# An antibody Fv against a GNAT family N-acetyltransferase

The starting design is an antibody Fv that sits across a pair of strands, nearby loops and part of a helix on a GNAT family N-acetyltransferase from Pseudomonadota. All structures and outcomes here are a model's predictions, plausible but untested by experiment.

Target sequence: MNLIPEIETDRLILSKHQVSDFPALTKLWATESMVRHIGGVPSSERESWMRMLAYGGLWPLLGFGYWAVRKKNTRQYIGDLGFADFHRMVEPKVKGVPEAGWVIAPEFQGQGYASEAMSAALMWLKKQKKHKQSICFIEPRNIASLRVAEKVGYVVDREIFMNGCITVLLRQELDVA

Starting design: VH: QVQLQESGPGLVKPSETLSLTCTVSGFSKSSAFLHWVRQAPGKGLEWLGVIPLSGTAHYNTPFTSRLTISVDTSKNQFSLKLSSVTAADTAVYYCARREVGGTMHWGQGTLVTVSS VL: EIVLTQSPDFQSVTPKEKVTITCRASQSVRDYLHWYQQKPDQSPKLLIKHASELLSGIPSRFSGSGSGTDFTLTINSLEAEDAATYYCQQSYKLPYTFGQGTKLEIK

Predicted structure:
Amino acid sequence: MNLIPEIETDRLILSKHQVSDFPALTKLWATESMVRHIGGVPSSERESWMRMLAYGGLWPLLGFGYWAVRKKNTRQYIGDLGFADFHRMVEPKVKGVPEAGWVIAPEFQGQGYASEAMSAALMWLKKQKKHKQSICFIEPRNIASLRVAEKVGYVVDREIFMNGCITVLLRQELDVA
Amino acid sequence: QVQLQESGPGLVKPSETLSLTCTVSGFSKSSAFLHWVRQAPGKGLEWLGVIPLSGTAHYNTPFTSRLTISVDTSKNQFSLKLSSVTAADTAVYYCARREVGGTMHWGQGTLVTVSS
Amino acid sequence: EIVLTQSPDFQSVTPKEKVTITCRASQSVRDYLHWYQQKPDQSPKLLIKHASELLSGIPSRFSGSGSGTDFTLTINSLEAEDAATYYCQQSYKLPYTFGQGTKLEIK
Repeated sequence: MNLIPEIETDRLILSKHQVSDFPALTKLWATESMVRHIGGVPSSERESWMRMLAYGGLWPLLGFGYWAVRKKNTRQYIGDLGFADFHRMVEPKVKGVPEAGWVIAPEFQGQGYASEAMSAALMWLKKQKKHKQSICFIEPRNIASLRVAEKVGYVVDREIFMNGCITVLLRQELDVA
Repeated sequence: QVQLQESGPGLVKPSETLSLTCTVSGFSKSSAFLHWVRQAPGKGLEWLGVIPLSGTAHYNTPFTSRLTISVDTSKNQFSLKLSSVTAADTAVYYCARREVGGTMHWGQGTLVTVSS
Repeated sequence: EIVLTQSPDFQSVTPKEKVTITCRASQSVRDYLHWYQQKPDQSPKLLIKHASELLSGIPSRFSGSGSGTDFTLTINSLEAEDAATYYCQQSYKLPYTFGQGTKLEIK
């Protein structure tokens, strides 16, 4: 079993998902306001279970994956973030490129947690020296996520159609001379 | 500012191919979705398709067998070809460009009449 | 495909009156619903984007509201120059679609 790295920031711990995270993760992904800009459909309990399993499964298969985001002082789960390869059928082709994503529970939003955690996750990804770029896909009306992406170093590349919906593709170079 | 100009023959014979060009001033690699929309005389607006900078067009379902939309980024030109036309294809044809952020800019339109 | 149904198809209106045009989507388009005005022999002109965002240069008598499946365009004090055909359009999902249009005429 490959080790999932633990990352500590000023206020947060990024660590592997555990089965005990499941109730909170299920609640987060069932919340309509959370999913409004990332698919628009609240997740069922079963979908959240499969999501949590996939988050852990990325690591041994790809060498990167998602972390559970936790408050440092309480270890309270507050969200999910990291990198994946979802094998998206889009133009331009993005298979093999680490795709960032982040979700922070509503009561913890607006406090810089997503930016703090993603900055640390990106530093870890850069240190692996295995990937030249990272990308993210963000709905154009999701202004908060666009601001987080720009703050952590992503630059708008273009708008694309993904599953018939317009989406902003952003890129970051990881190995810049 | 952004300007779009449709051009092409105003008269096309039935069964032939309707061919139009849209030239876009200020075209940039990062900002272009170009849409084609038509409007038959006295009728509503009908979306035909869109092409992003990648060159992969998306078509409205009734047109998938007859319609080709393409782009030549070196000339800032977009093309529409509609094969096997009939009188039902008589319309004003518009190109329209979508900016990042959702604003749309429309050309003036060009009337194409399909008549023998 | 997302069908947009406007109501009414046609309305004859006295100047200075309030006009309401509705657009109903066959499934949610969230706020990706836009309103166009088209005068005879002219290109469509975007009035309102994302349900309620009035474009620069458009008179404040125009307003839009709604989200999801039900949307409304309002003209609070009709001017003679507002005689036109109005279309709603969704950009939530391909293929993009327009409503059938609402023609406003002045009595």

H: and L: mark the antibody's heavy and light chains, and unprefixed residues belong to the target. Numbering is sequential along each chain.

H:F33 lies against E159, I160, F161 and I166, while H:R98 forms a salt bridge with E159. H:V50, L:L94 and L:Y96 gather around F161. L:D31 and L:E53 pair with R141, L:Y32 hydrogen-bonds to E139, and L:R30 reaches the helix at R36.

## 1. Is L:D31->N / L:Y32->F deleterious to binding?

Prediction: Yes, severely so, and the starting design remains the current lead.

These CDR-L1 mutations remove the charge that pairs with R141 and the hydroxyl that bonds to E139. The candidate cannot be placed reliably on the target, and either loss, or both, could be responsible.

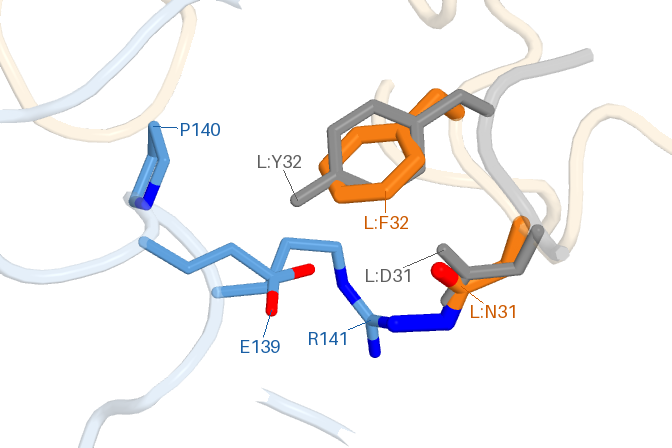
L:D31->N / L:Y32->F beside E139, P140 and R141, with old side chains gray, new ones orange and target residues blue. In every panel, a dashed line is a polar contact in that particular model; the text counts only contacts that most of the models share.

## 2. Is there any binding benefit from H:S30->K / L:R30->H?

Prediction: Yes, a benefit is expected, and this candidate becomes the current lead.

In CDR-H1, serine grazes D157 and R158, whereas lysine finds no lasting partner. In CDR-L1, histidine still rests on R36 but gives up arginine's bonds to the R36 backbone, H37 and E139. Elsewhere, H:H58 meets F161. These contacts do not clearly explain the gain or assign it to either mutation.

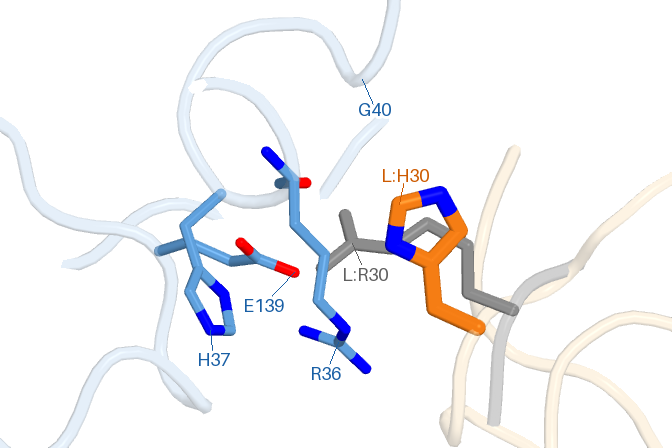
L:R30->H with R36, H37, G40 and E139.

## 3. In which direction does H:S31->G push binding?

Prediction: Nowhere; it stays put, and serine is kept.

This CDR-H1 serine touches R158 and hydrogen-bonds to the E159 backbone. Glycine only brushes them, which suggests that those contacts contribute little here.

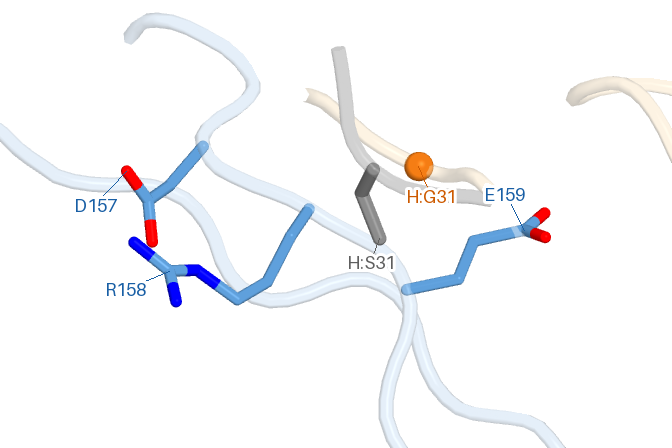
H:S31->G near D157, R158 and E159.

## 4. Is L:H30->E deleterious to binding?

Prediction: Yes, highly deleterious, so histidine stays.

Histidine leans on R36, but glutamate yields no dependable bound structure. Although R36 is positive, E139 is also close and may repel an acid at this CDR-L1 position.

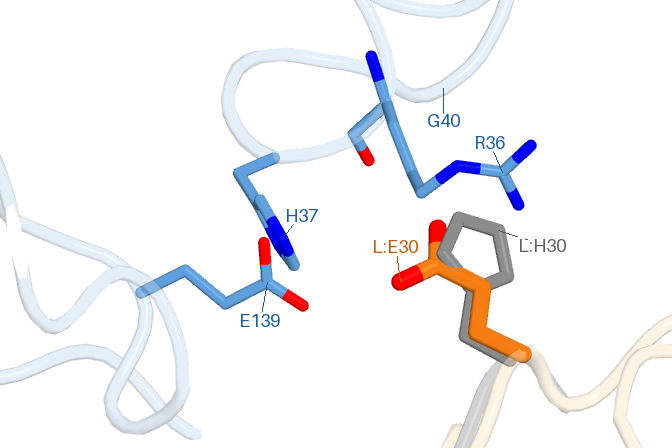
L:H30->E with R36, H37, G40 and E139.

## 5. Does binding benefit from L:L94->F?

Prediction: No. It is a major liability and is dropped.

In CDR-L3, leucine fits against F161 and G164, and its backbone hydrogen-bonds to that of G164. With phenylalanine, the antibody's placement is uncertain. The larger, rigid ring may not fit so near the target's backbone.

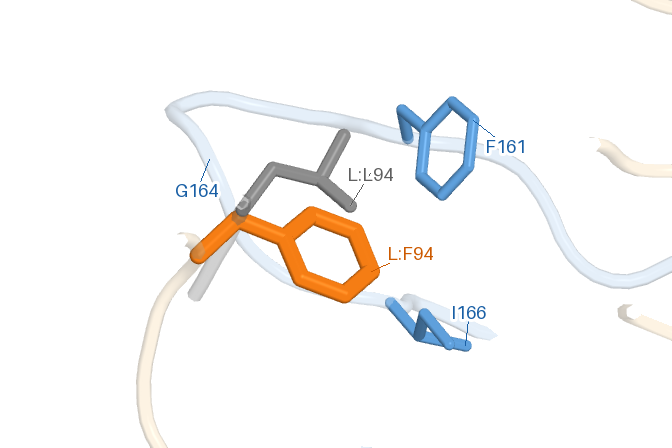
L:L94->F beside F161, G164 and I166.

## 6. Which way does H:G101->K move binding?

Prediction: Neither way, and glycine remains.

This CDR-H3 glycine skims E159, yet lysine forms no stable contact despite its complementary charge. A hydrogen bond from H:T56 to E91 disappears at no evident cost.

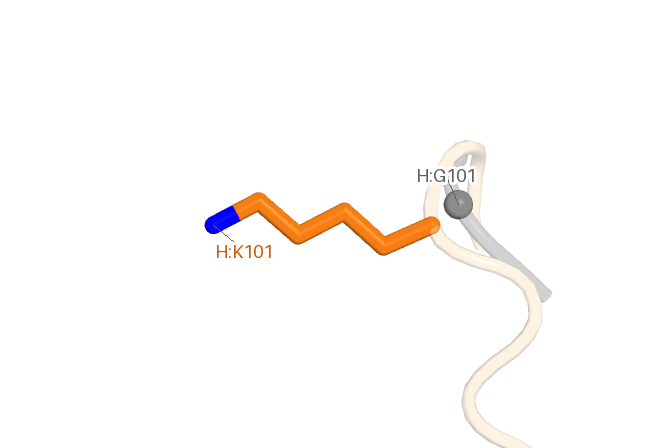
H:G101->K, with no target residue near enough to show.

## 7. Is H:V100->F deleterious to binding?

Prediction: No; it is advantageous and joins the current lead.

Valine in CDR-H3 rests against E159, and phenylalanine extends that contact to V156. E159 also gains hydrogen bonds with H:S31 and the backbones of H:K30 and H:G101. The ring probably covers more nonpolar surface and helps seat both loops on the strand.

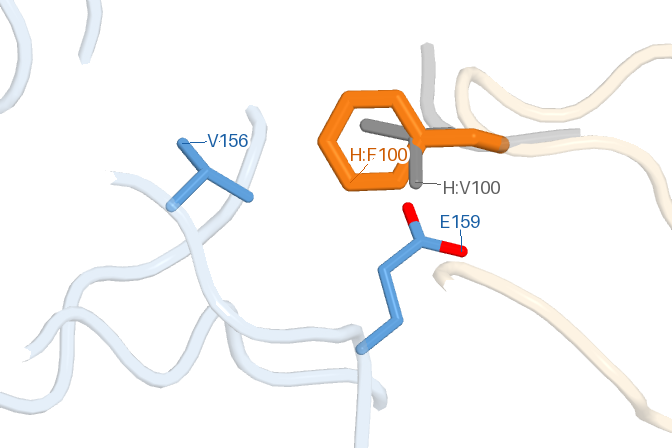
H:V100->F against V156 and E159.

## 8. Is there any binding benefit from L:H30->R?

Prediction: No benefit, no harm, so histidine is retained.

Arginine keeps the R36 contact and restores the hydrogen bonds to H37 and the R36 backbone, along with the E139 salt bridge. The cost of ordering and desolvating its side chain may offset them. The tie hints that H:S30->K drives the gain in candidate 2, though the background now differs.

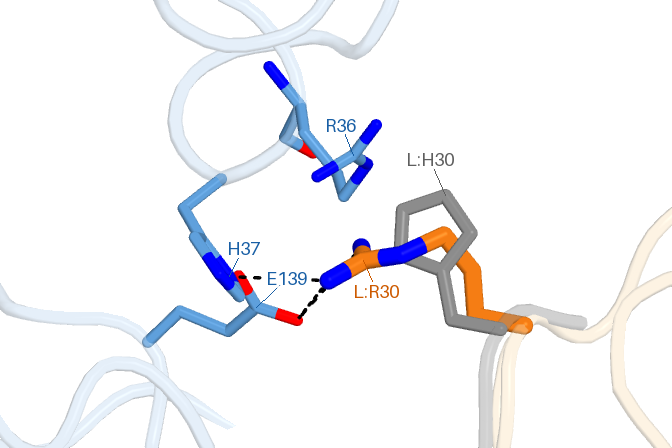
L:H30->R with R36, H37 and E139.

## 9. In which direction does H:K30->W push binding?

Prediction: Steeply downward, and lysine stays.

Tryptophan settles on D157, and this position's backbone bond with E159 is lost. So are the H:G101 bond to E159 and the packing of L:D31 against R141, although L:K93 gains contact with G164. The bulky ring may shift how the whole Fv sits.

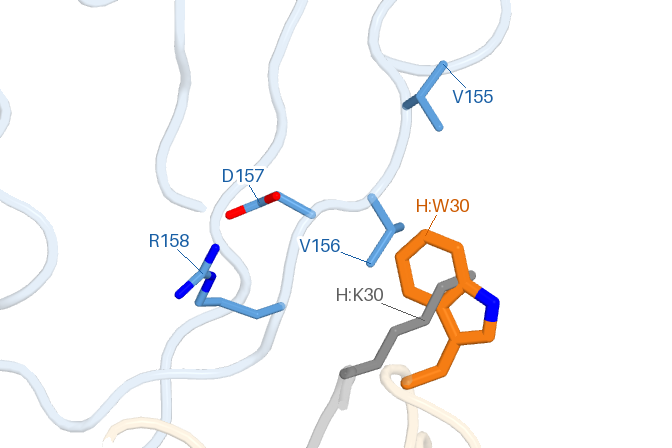
H:K30->W beside V155, V156, D157 and R158.

## 10. Is L:Y96->W deleterious to binding?

Prediction: No; it is favorable and enters the current lead.

By now, this CDR-L3 tyrosine makes only glancing contact with F161 and I166. Tryptophan presses against I166, while H:F33 leaves that residue and H:G101 loses its bond to E159. The larger ring plausibly fills this hydrophobic space better.

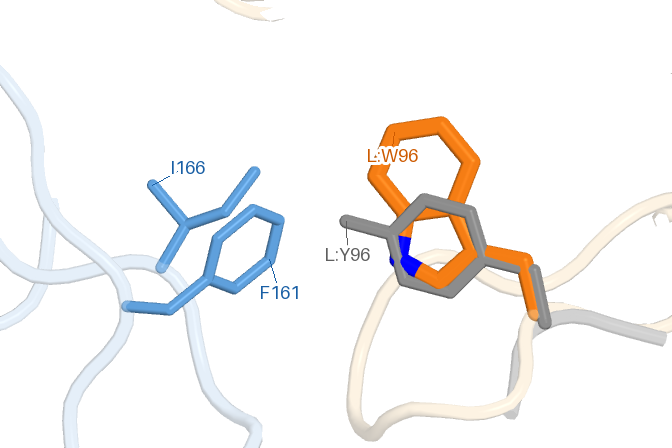
L:Y96->W near F161 and I166.

## 11. Does H:P52->Q bring any binding benefit?

Prediction: Neither benefit nor harm, and proline is kept.

Proline in CDR-H2 has no persistent partner, whereas glutamine reaches F161, and H:F33 regains I166. The hydrogen bonds from H:S31 to E159 and H:T56 to E91 are lost, so the changes may cancel.

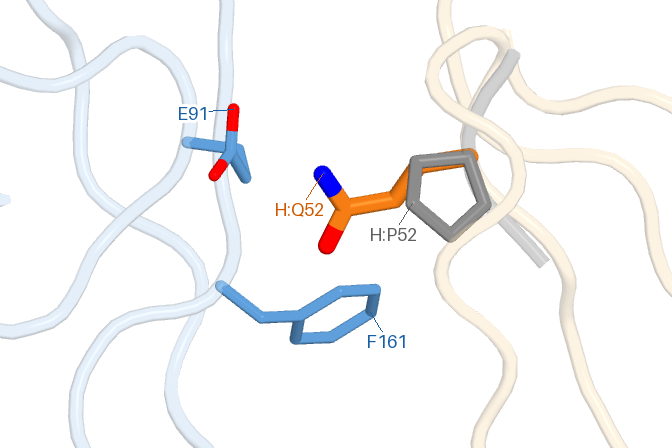
H:P52->Q with E91 and F161.

## 12. Which way does L:Y92->R push binding?

Prediction: It holds about level, so tyrosine remains.

Tyrosine in CDR-L3 brushes G39, G164 and C165. Arginine adds equally faint contacts with G40 and E139 but no salt bridge, suggesting a peripheral position. Elsewhere, H:S31 packs against E159 and H:T56 loses a bond to E91.

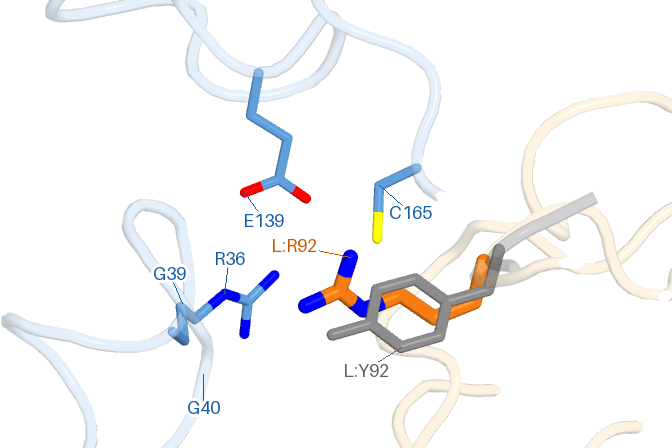
L:Y92->R among R36, G39, G40, E139 and C165.

## 13. Is H:K30->N / L:H50->E deleterious to binding?

Prediction: Yes, strongly, and neither mutation is kept.

Asparagine loses lysine's backbone bond with E159, and the H:S31 bond goes too. In CDR-L2, glutamate keeps histidine's contact with R141 and adds a salt bridge, but L:E53 loses its own bridge and L:D31 its packing there. The acids may compete for R141, though the blame cannot be divided between the mutations.

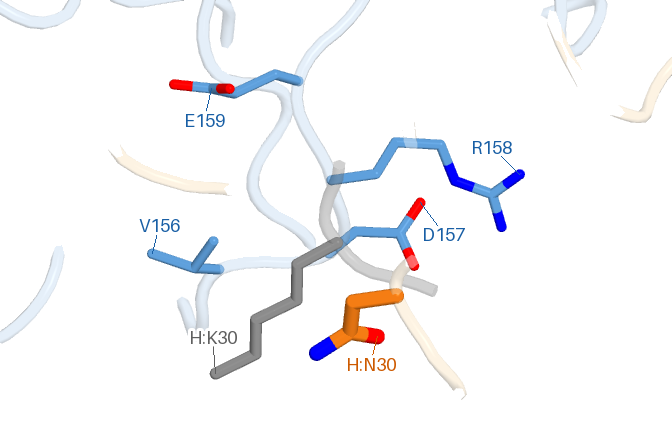
H:K30->N beside V156, D157, R158 and E159.

## 14. Is there any binding benefit from H:K30->A / L:Y32->E?

Prediction: None. The pair is a serious liability, and the current lead stands.

With alanine, both heavy-chain positions 30 and 31 lose their hydrogen bonds to E159. Tyrosine packs against E139 and R141 and hydrogen-bonds to both, while glutamate scarcely reaches R141 and may be repelled by E139. Either mutation could account for the drop.

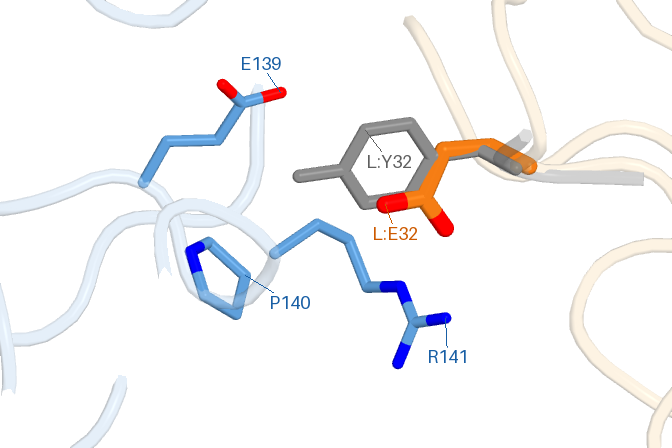
L:Y32->E near E139, P140 and R141.

## 15. In which direction does H:F100->Y push binding?

Prediction: Nowhere appreciable, and phenylalanine stays.

Tyrosine preserves the contacts with V156 and E159 and also reaches V168. The ring common to both residues seems to be what counts.

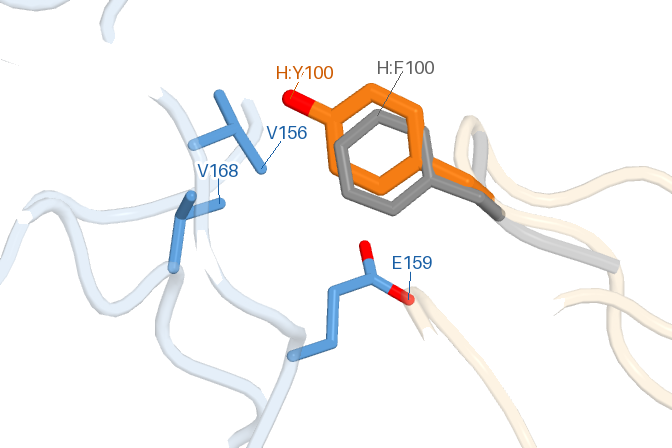
H:F100->Y with V156, E159 and V168.

## The final design and what the target favors

The best design carries H:S30->K / H:V100->F / L:R30->H / L:Y96->W. Its interface is modelled with confidence, and it is predicted to bind far better than the start.

Final design: VH: QVQLQESGPGLVKPSETLSLTCTVSGFSKKSAFLHWVRQAPGKGLEWLGVIPLSGTAHYNTPFTSRLTISVDTSKNQFSLKLSSVTAADTAVYYCARREFGGTMHWGQGTLVTVSS VL: EIVLTQSPDFQSVTPKEKVTITCRASQSVHDYLHWYQQKPDQSPKLLIKHASELLSGIPSRFSGSGSGTDFTLTINSLEAEDAATYYCQQSYKLPWTFGQGTKLEIK

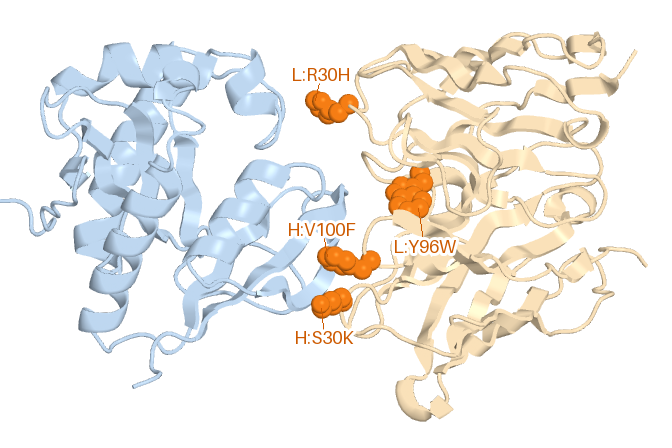
The final complex, with the target pale blue, the antibody pale orange and side chains that differ from the start as orange spheres.

Along the strands, the predictions favor an aromatic ring at H:100 over V156 and E159, tryptophan at L:96 against I166, and leucine at L:94 beside F161 and G164. Lysine is the preferred residue among those tried at H:30, although its modelled bond uses only the backbone. H:F33, H:V50 and H:R98 also line this surface but are never varied.

Around E139 and R141, the predictions favor keeping L:D31, L:Y32, L:H50 and L:E53 as a group, combining salt bridges with aromatic packing and tyrosine's hydrogen bonds. Histidine and arginine serve about equally at L:30, and added positive charge at H:101 or L:92 brings no expected gain. The predictions argue against a bulky ring at H:30 or L:94 and an acid at L:30. Extra acids at L:32 and L:50 are also suspect, though that evidence comes only from paired mutations.